Biochemist: The target is a bacterial cytosine methyltransferase: MDNYHNLPQKKEIRRTLRNTLTPAEATLWKALKGGQLTGRKFRRQHSAGAYILDFYCPEERLAIELDGAGHYTVSGNQHDAARTAYLNTLGIRVIRFENKLIWSALESVLQTIESKFHLI

The starting design is a 69-residue minibinder: GPSELTDRLFRQESDELVARIRAEPDLDGRRIMAELYKDMIARDGDLPDELRNYFRRQLDEVLAELDAQ

Backbone model:
């Protein structure tokens, strides 16, 4: 019964599952990738100190996170206020959206993200 | 219902995720991924039923294929 705990394939599968986006995160990513939102490049699963950010735009120093996706992400059990305060000390701004807005108002989510971009 | 953008992007992403699951060479891994996504969409009470059913049907097909082996 304990042999399953030591299988190398099972360990790699667990690592892959840890890095898997939820359906809502994956849907948002399809809208952000490739610089589609006003030419800003986003990265997935960006490491910032002790935290992994859902999406991060280096040019804008802007992180985007989905609330309610936490059952399947590193951020699921973390205190949001302490996380935001830490990221702010790194100069990173954080916008959070409820997961349901991806389903009901994706265009508005994208408009809100775009509204936070610095104008040149 | 969902907007046209959400509908299109979700269905496209569902197809890509199922393809990635089917490409997983470890059959236990394939089952684990399919079950994980079924659980995720079942727990998202705000996901429109037509989108949930679209993805669930494909995940159920994957699991049925595994059960037949």
């Amino acid at each position: 019964m304990d042999n399953y705990h030591n299988l190398p394939q099972k360990k790699e599968i667990r690592r892959t599952l840890r890095n898997t986006l939820t359906p809502a995160e994956a849907t948002l990513w399809k809208a952000l990738k490739g610089g589609q939102l006003t030419g800003r490049k986003f990265r997935r699963q960006h490491s910032a100190g002790a935290y992994i950010l859902d999406f991060y735009c280096p040019e804008e120093r802007l992180a985007i996170e989905l609330d309610g996706a936490g059952h399947y992400t590193v951020s699921g059990n973390q205190h949001d206020a302490a996380r935001t305060a830490y990221l702010n000390t790194l100069g990173i701004r954080v916008i959070r959206f409820e997961n349901k807005l991806i389903w009901s108002a994706l265009e508005s989510v994208l408009q809100t993200i775009e509204s936070k971009f610095h104008l040149i | 219902g969902p907007s046209e953008l959400t509908d299109r992007l979700f269905r496209q992403e569902s197809d890509e995720l199922v393809a990635r699951i089917r490409a997983e060479p470890d059959l236990d891994g394939r089952r684990i991924m399919a079950e994980l996504y079924k659980d995720m969409i079942a727990r998202d009470g705000d996901l429109p039923d037509e989108l949930r059913n679209y993805f669930r049907r494909q995940l159920d097909e994957v699991l049925a294929e595994l059960d037949a082996q």

Where do the two meet?

Structural biologist: All the structures and binding changes here are computed predictions, not measurements. The binder's first helix lays L5, T6, L9, F10 and E13 across a surface that includes target A26, K30, A31, W103 and L106, while binder E16 forms a salt bridge with that lysine. The second helix sets I32, L36, Y37 and M40 against the target's stretch from L17 to P23. The binder loop that follows brings D44, L47 and P48 to target W103.

Biochemist: What happens with L17T, in the binder's first helix?

Structural biologist: Computed binding goes up, and this variant becomes the baseline. Neither leucine nor the smaller, more polar threonine keeps a steady contact with the target, so the contacts don't explain the gain.

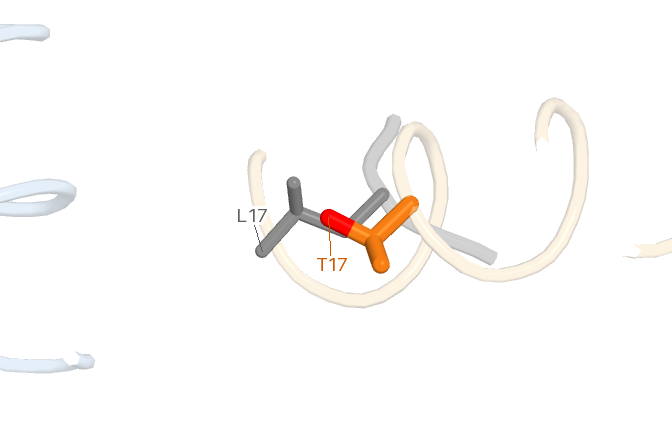
Binder change L17T, with the old side chain gray and the new one orange; target residues, blue in close-ups, are too distant to appear here. Throughout, dashed lines are the polar contacts of just the one model drawn; some don't hold up in repeat predictions, and the text doesn't count them.

Biochemist: And S3E, in the loop before that helix?

Structural biologist: Computed binding holds about level, so S3 stays. Serine hydrogen-bonds to target E107, whereas glutamate only grazes target S104, A105 and L106. One acid is a poor partner for another, but losing this bond appears to cost little.

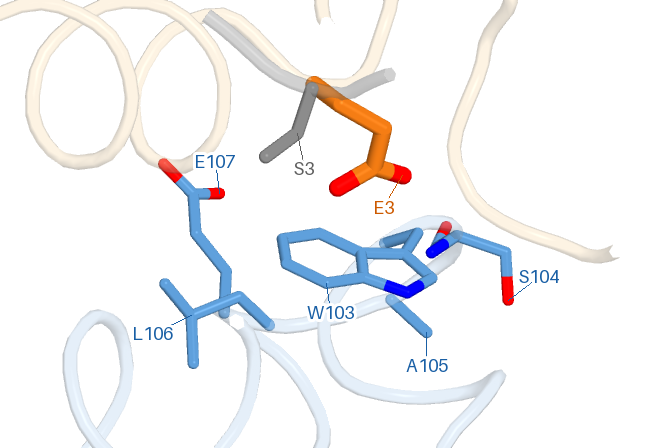
Binder change S3E, with target W103, S104, A105, L106 and E107.

Biochemist: What about E16Q, in the first helix?

Structural biologist: Computed binding goes down, and the baseline keeps E16. Its salt bridge with target K30 becomes a hydrogen bond. Glutamine has similar reach without the negative charge, which suggests that charge pairing with the lysine matters in this baseline.

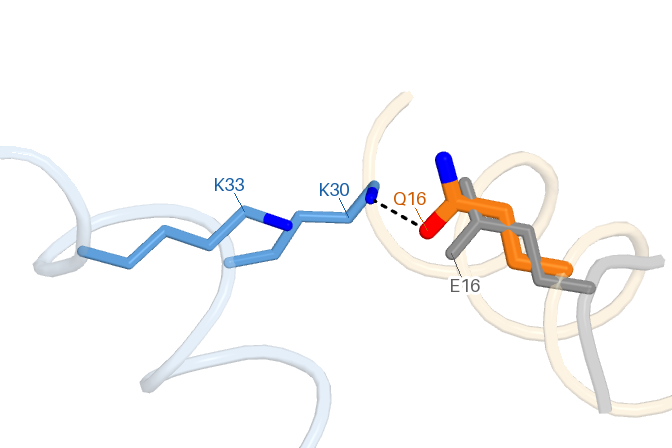
Binder change E16Q, near target K30 and K33.

Biochemist: How does D28Y fare, early in the second helix?

Structural biologist: It sends computed binding down and is dropped. Aspartate has no lasting target contact here, while tyrosine rests against target K10. An added contact need not be a gain: the ring may fit awkwardly, or an acid may be more useful near that lysine.

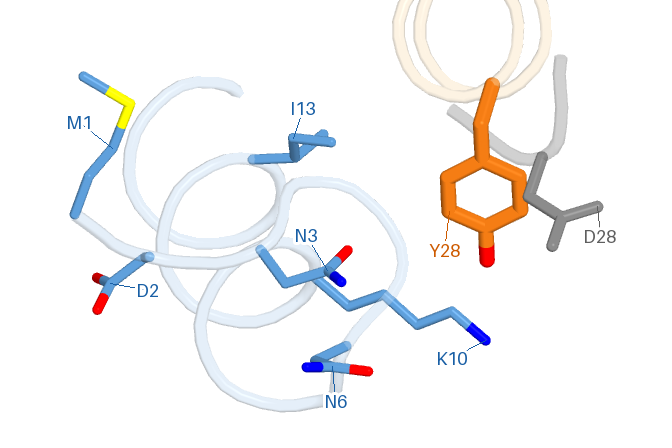
Binder change D28Y, with target residues including N6, K10 and I13.

Biochemist: Further along that helix, what does Y37F do?

Structural biologist: There is little difference in computed binding, and Y37 remains. Both rings lie against target T20, so the tyrosine hydroxyl seems dispensable.

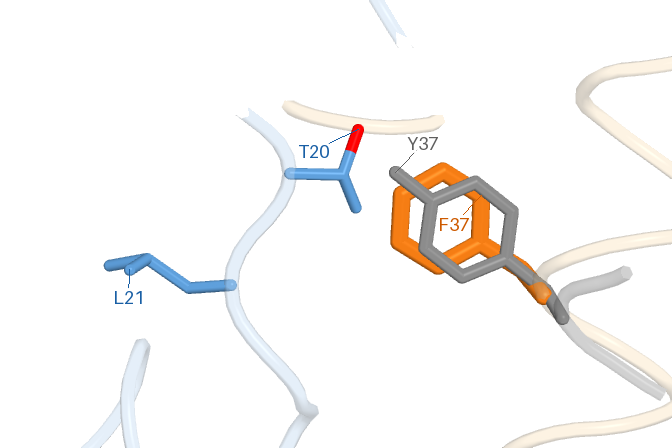
Binder change Y37F, next to target T20 and L21.

Biochemist: And D46W, in the loop after the second helix?

Structural biologist: Computed binding is essentially unchanged, so the baseline retains D46. Aspartate and tryptophan each lean on target K100. The much larger side chain finds no additional steady partner, suggesting that this position has room for bulk but little use for it.

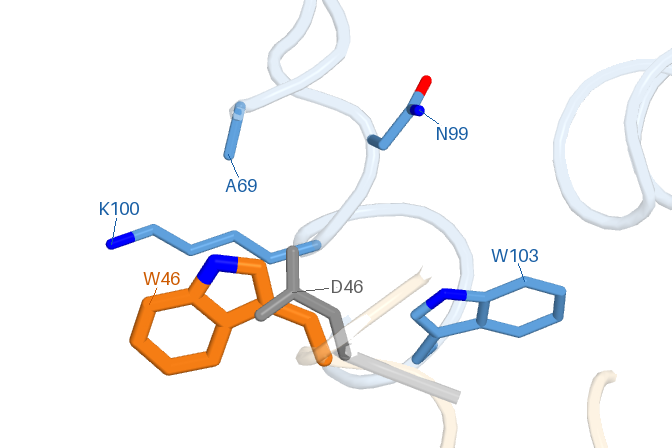
Binder change D46W, with target A69, N99, K100 and W103.

Biochemist: What if the second helix takes L36K and I41R together?

Structural biologist: Computed binding goes down sharply, and neither is kept. In the baseline, binder L36 touches target L17 and T20, and binder I41 touches target P23. The variant cannot be placed reliably on the target, so its contacts are unknown. Putting positive charges against this largely nonpolar patch is a plausible cause, though either change could be responsible.

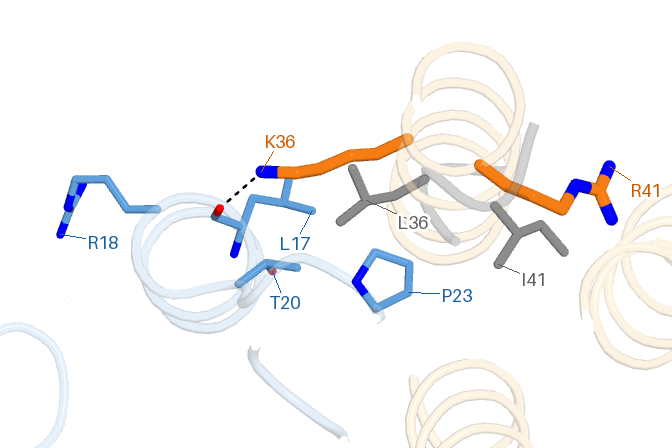
Binder changes L36K and I41R, with target L17, R18, T20 and P23.

Biochemist: How about M40F, in the same helix?

Structural biologist: With phenylalanine, computed binding goes down, so M40 stays. Methionine sits against target T20 and P23; the ring meets target T22 and P23 instead, and binder I41 loses its contact with that proline. A rigid ring may fit this spot less readily than a flexible chain.

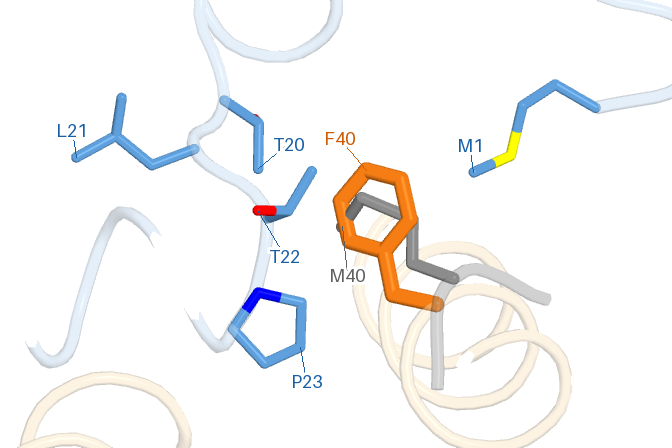
Binder change M40F, with target residues including T20, T22 and P23.

Biochemist: What comes of Q12N in the first helix, with D26E in the loop after it?

Structural biologist: Computed binding goes a long way down, and the pair is discarded. Beforehand, binder Q12 rests on target K30 and binder D26 on target I13; afterwards, there is no dependable arrangement of the complex to inspect. Each change preserves the functional group and alters length by one carbon. Reach or local backbone preference may therefore matter, but the effects can't be separated.

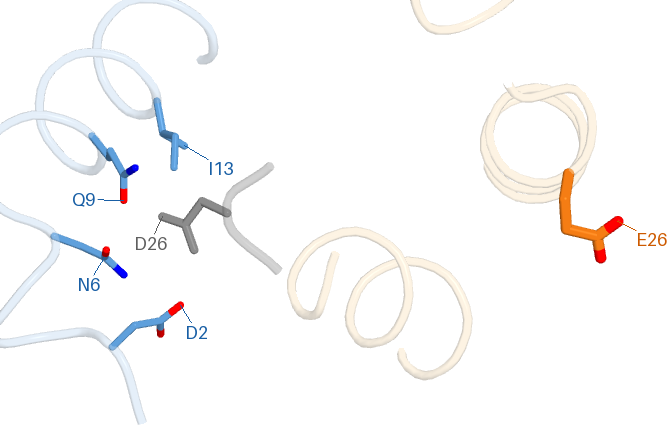
Binder change D26E, with the variant overlaid on the earlier design's pose, near target D2, N6, Q9 and I13.

Biochemist: And D26N in that loop, paired with M40Q?

Structural biologist: That takes computed binding down, leaving the baseline as it is. Binder N26 still touches target I13 and adds a hydrogen bond to target Q9. Binder Q40 retains methionine's contact with target P23 but not with T20. A polar amide may suit the proline's nonpolar ring less well, although neither change is seen alone.

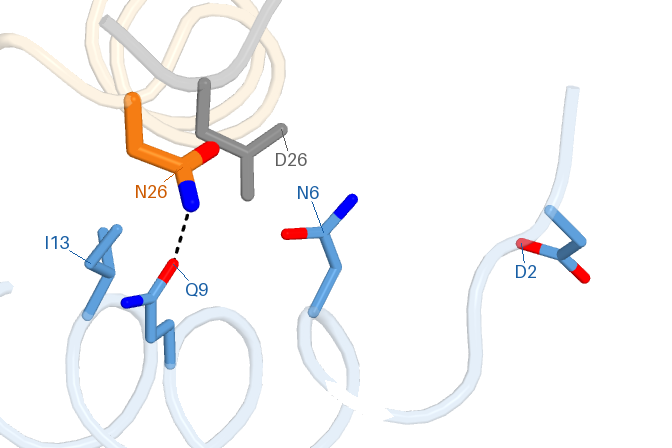
Binder change D26N, near target D2, N6, Q9 and I13.

Biochemist: What about L27R in the second helix, with L47E in the following loop?

Structural biologist: Computed binding goes down, so both leucines stay. Binder position 27 has no steady target contact either way. Binder L47 lies against target W103, and glutamate there meets both W103 and P23, placing a charge beside nonpolar rings. That is a possible cause, but the wider interface shifts too. Binder S3 and T6 gain hydrogen bonds to the target W103 backbone, and binder M33 reaches target L17. Meanwhile, binder E13 leaves target A26, binder I41 leaves target P23, and binder D44 loses its hydrogen bond to target W103.

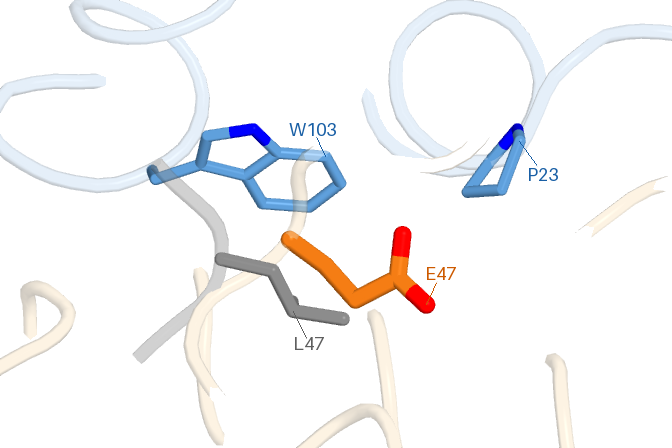
Binder change L47E, beside target P23 and W103.

Biochemist: Back in the first helix, what does F10V do?

Structural biologist: It brings computed binding down, and F10 is retained. Valine still touches target W103, but probably covers less of the broad indole than phenylalanine does. Binder T6 also loses its hydrogen bond to the backbone of target I102.

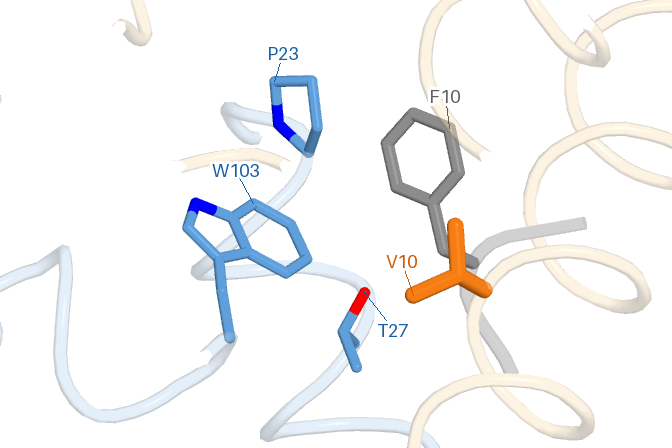
Binder change F10V, with target P23, T27 and W103.

Biochemist: And E13I in the first helix, together with L36F in the second?

Structural biologist: Computed binding goes up, and both enter the baseline. Binder I13 gives up glutamate's salt bridge with target K30, stays against target A26 and K30, and adds target T27. Isoleucine plausibly suits the methyl groups and the lysine's hydrocarbon stem there. Binder F36 covers target L17 and T20, as leucine does.

Elsewhere, binder S3 gains a backbone-to-backbone hydrogen bond with target W103, binder F10 reaches target P23, and binder E24 hydrogen-bonds to target Q9. Binder I41 parts from target P23, and binder D44 from target W103. Neither change can take the credit alone.

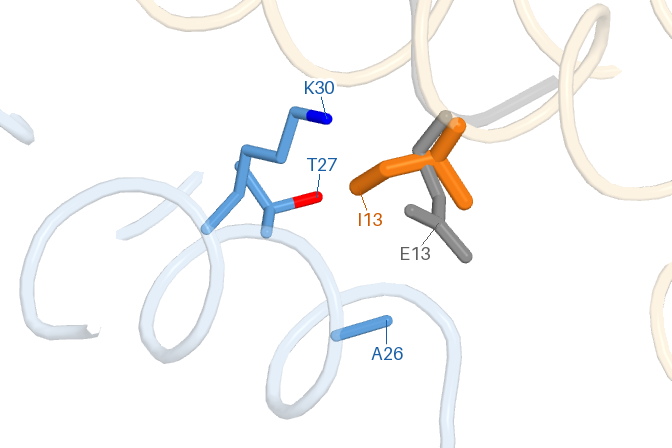
Binder change E13I, with target A26, T27 and K30.

Biochemist: What does E16Q do on this baseline?

Structural biologist: This time computed binding hardly moves, and E16 stays. The salt bridge with target K30 again becomes a hydrogen bond, yet without the earlier penalty. Perhaps the revised packing makes the charge less important. The same change can fare differently as its surroundings change.

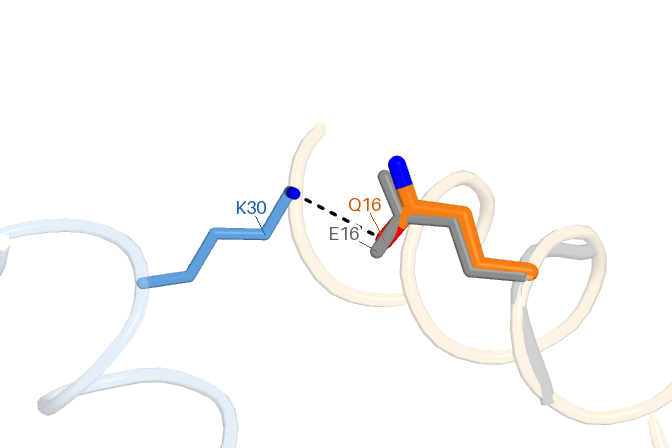
Binder change E16Q, beside target K30.

Biochemist: How about T6A, near the start of the first helix?

Structural biologist: With alanine, computed binding goes up, and the change is carried forward. Threonine hydrogen-bonds to the backbone of target I102 and touches target W103. Alanine forfeits that bond but nestles against target W103 and L106. A smaller, unbranched side chain may fit better between those hydrophobic residues.

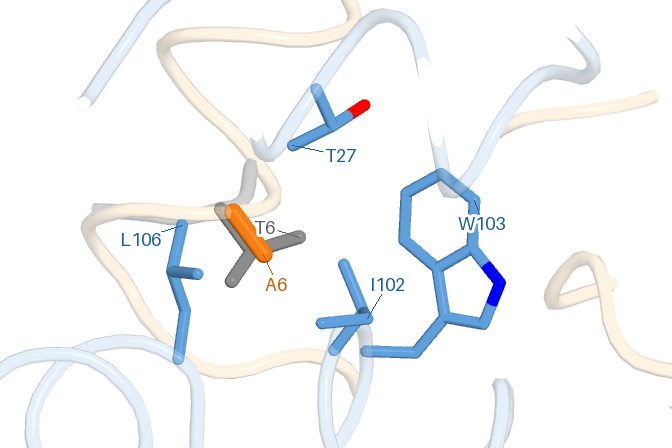
Binder change T6A, with target T27, I102, W103 and L106.

Biochemist: What happens with F36H, in the second helix?

Structural biologist: Computed binding stays about the same, and the baseline keeps F36. Phenylalanine lies against target L17 and T20; histidine maintains the leucine contact and hydrogen-bonds to the threonine. A polar ring seems acceptable here, perhaps because it finds a partner.

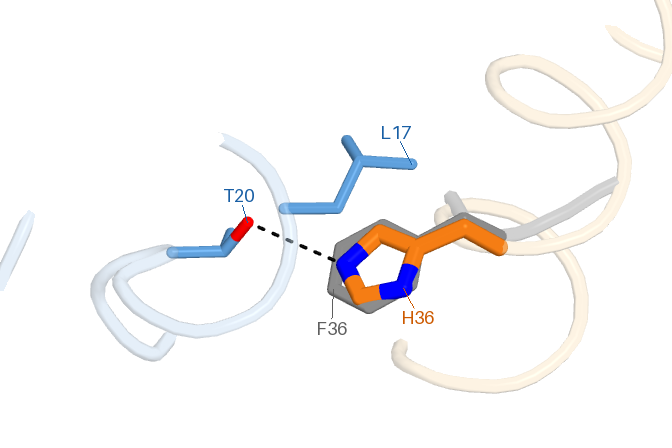
Binder change F36H, beside target L17 and T20.

Biochemist: And A6G, in the first helix?

Structural biologist: No appreciable shift in computed binding follows, so A6 remains. Alanine's packing against target W103 and L106 gives way to glancing contact with those residues and target T27 and I102. Binder S3 meanwhile settles against target S104 and A105, which may compensate for the missing methyl group.

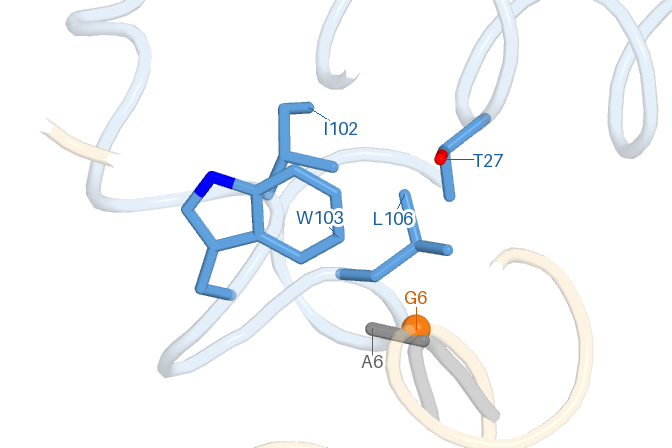
Binder change A6G, with target T27, I102, W103 and L106.

Biochemist: Which design ranks best overall?

Structural biologist: The one carrying T6A, E13I, L17T and L36F: GPSELADRLFRQISDETVARIRAEPDLDGRRIMAEFYKDMIARDGDLPDELRNYFRRQLDEVLAELDAQ

Its computed binding is far above the starting design's, and its interface is predicted with confidence.

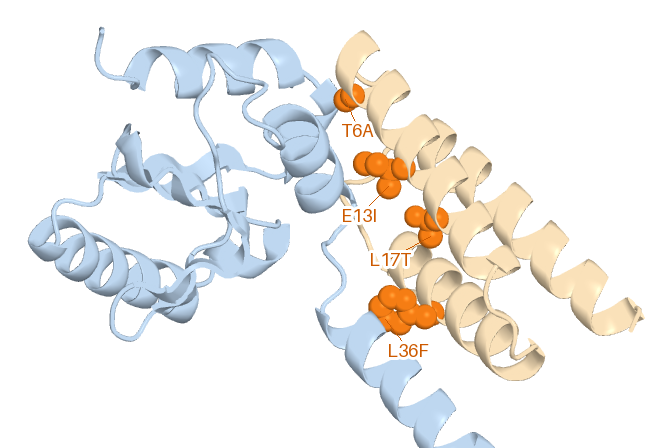
The whole final complex, with the target pale blue, the binder pale orange and the side chains that differ from the start as orange spheres.

Biochemist: So what does this target want from a binder?

Structural biologist: The predictions favor nonpolar cover around target W103, supplied by binder F10, L47, P48 and L51, with a small residue at binder position 6. Along the first helix, L5 meets target L106, while L9 and I13 cover the surface around target K30. Binder Q12 and E16 also meet that lysine, though the value of E16's charge depends on context. Against target L17, T20 and P23, the predictions favor rings at binder positions 36 and 37 and methionine at 40. Binder D28, which forms a salt bridge with target K10 in the best design, is preferred to tyrosine.

They argue against shrinking binder F10 to valine or replacing M40 with phenylalanine. With less certainty about each position, since those changes come in pairs, they also discourage charges at binder positions 36, 41 and 47, glutamine at 40, and altered side-chain lengths at 12 and 26.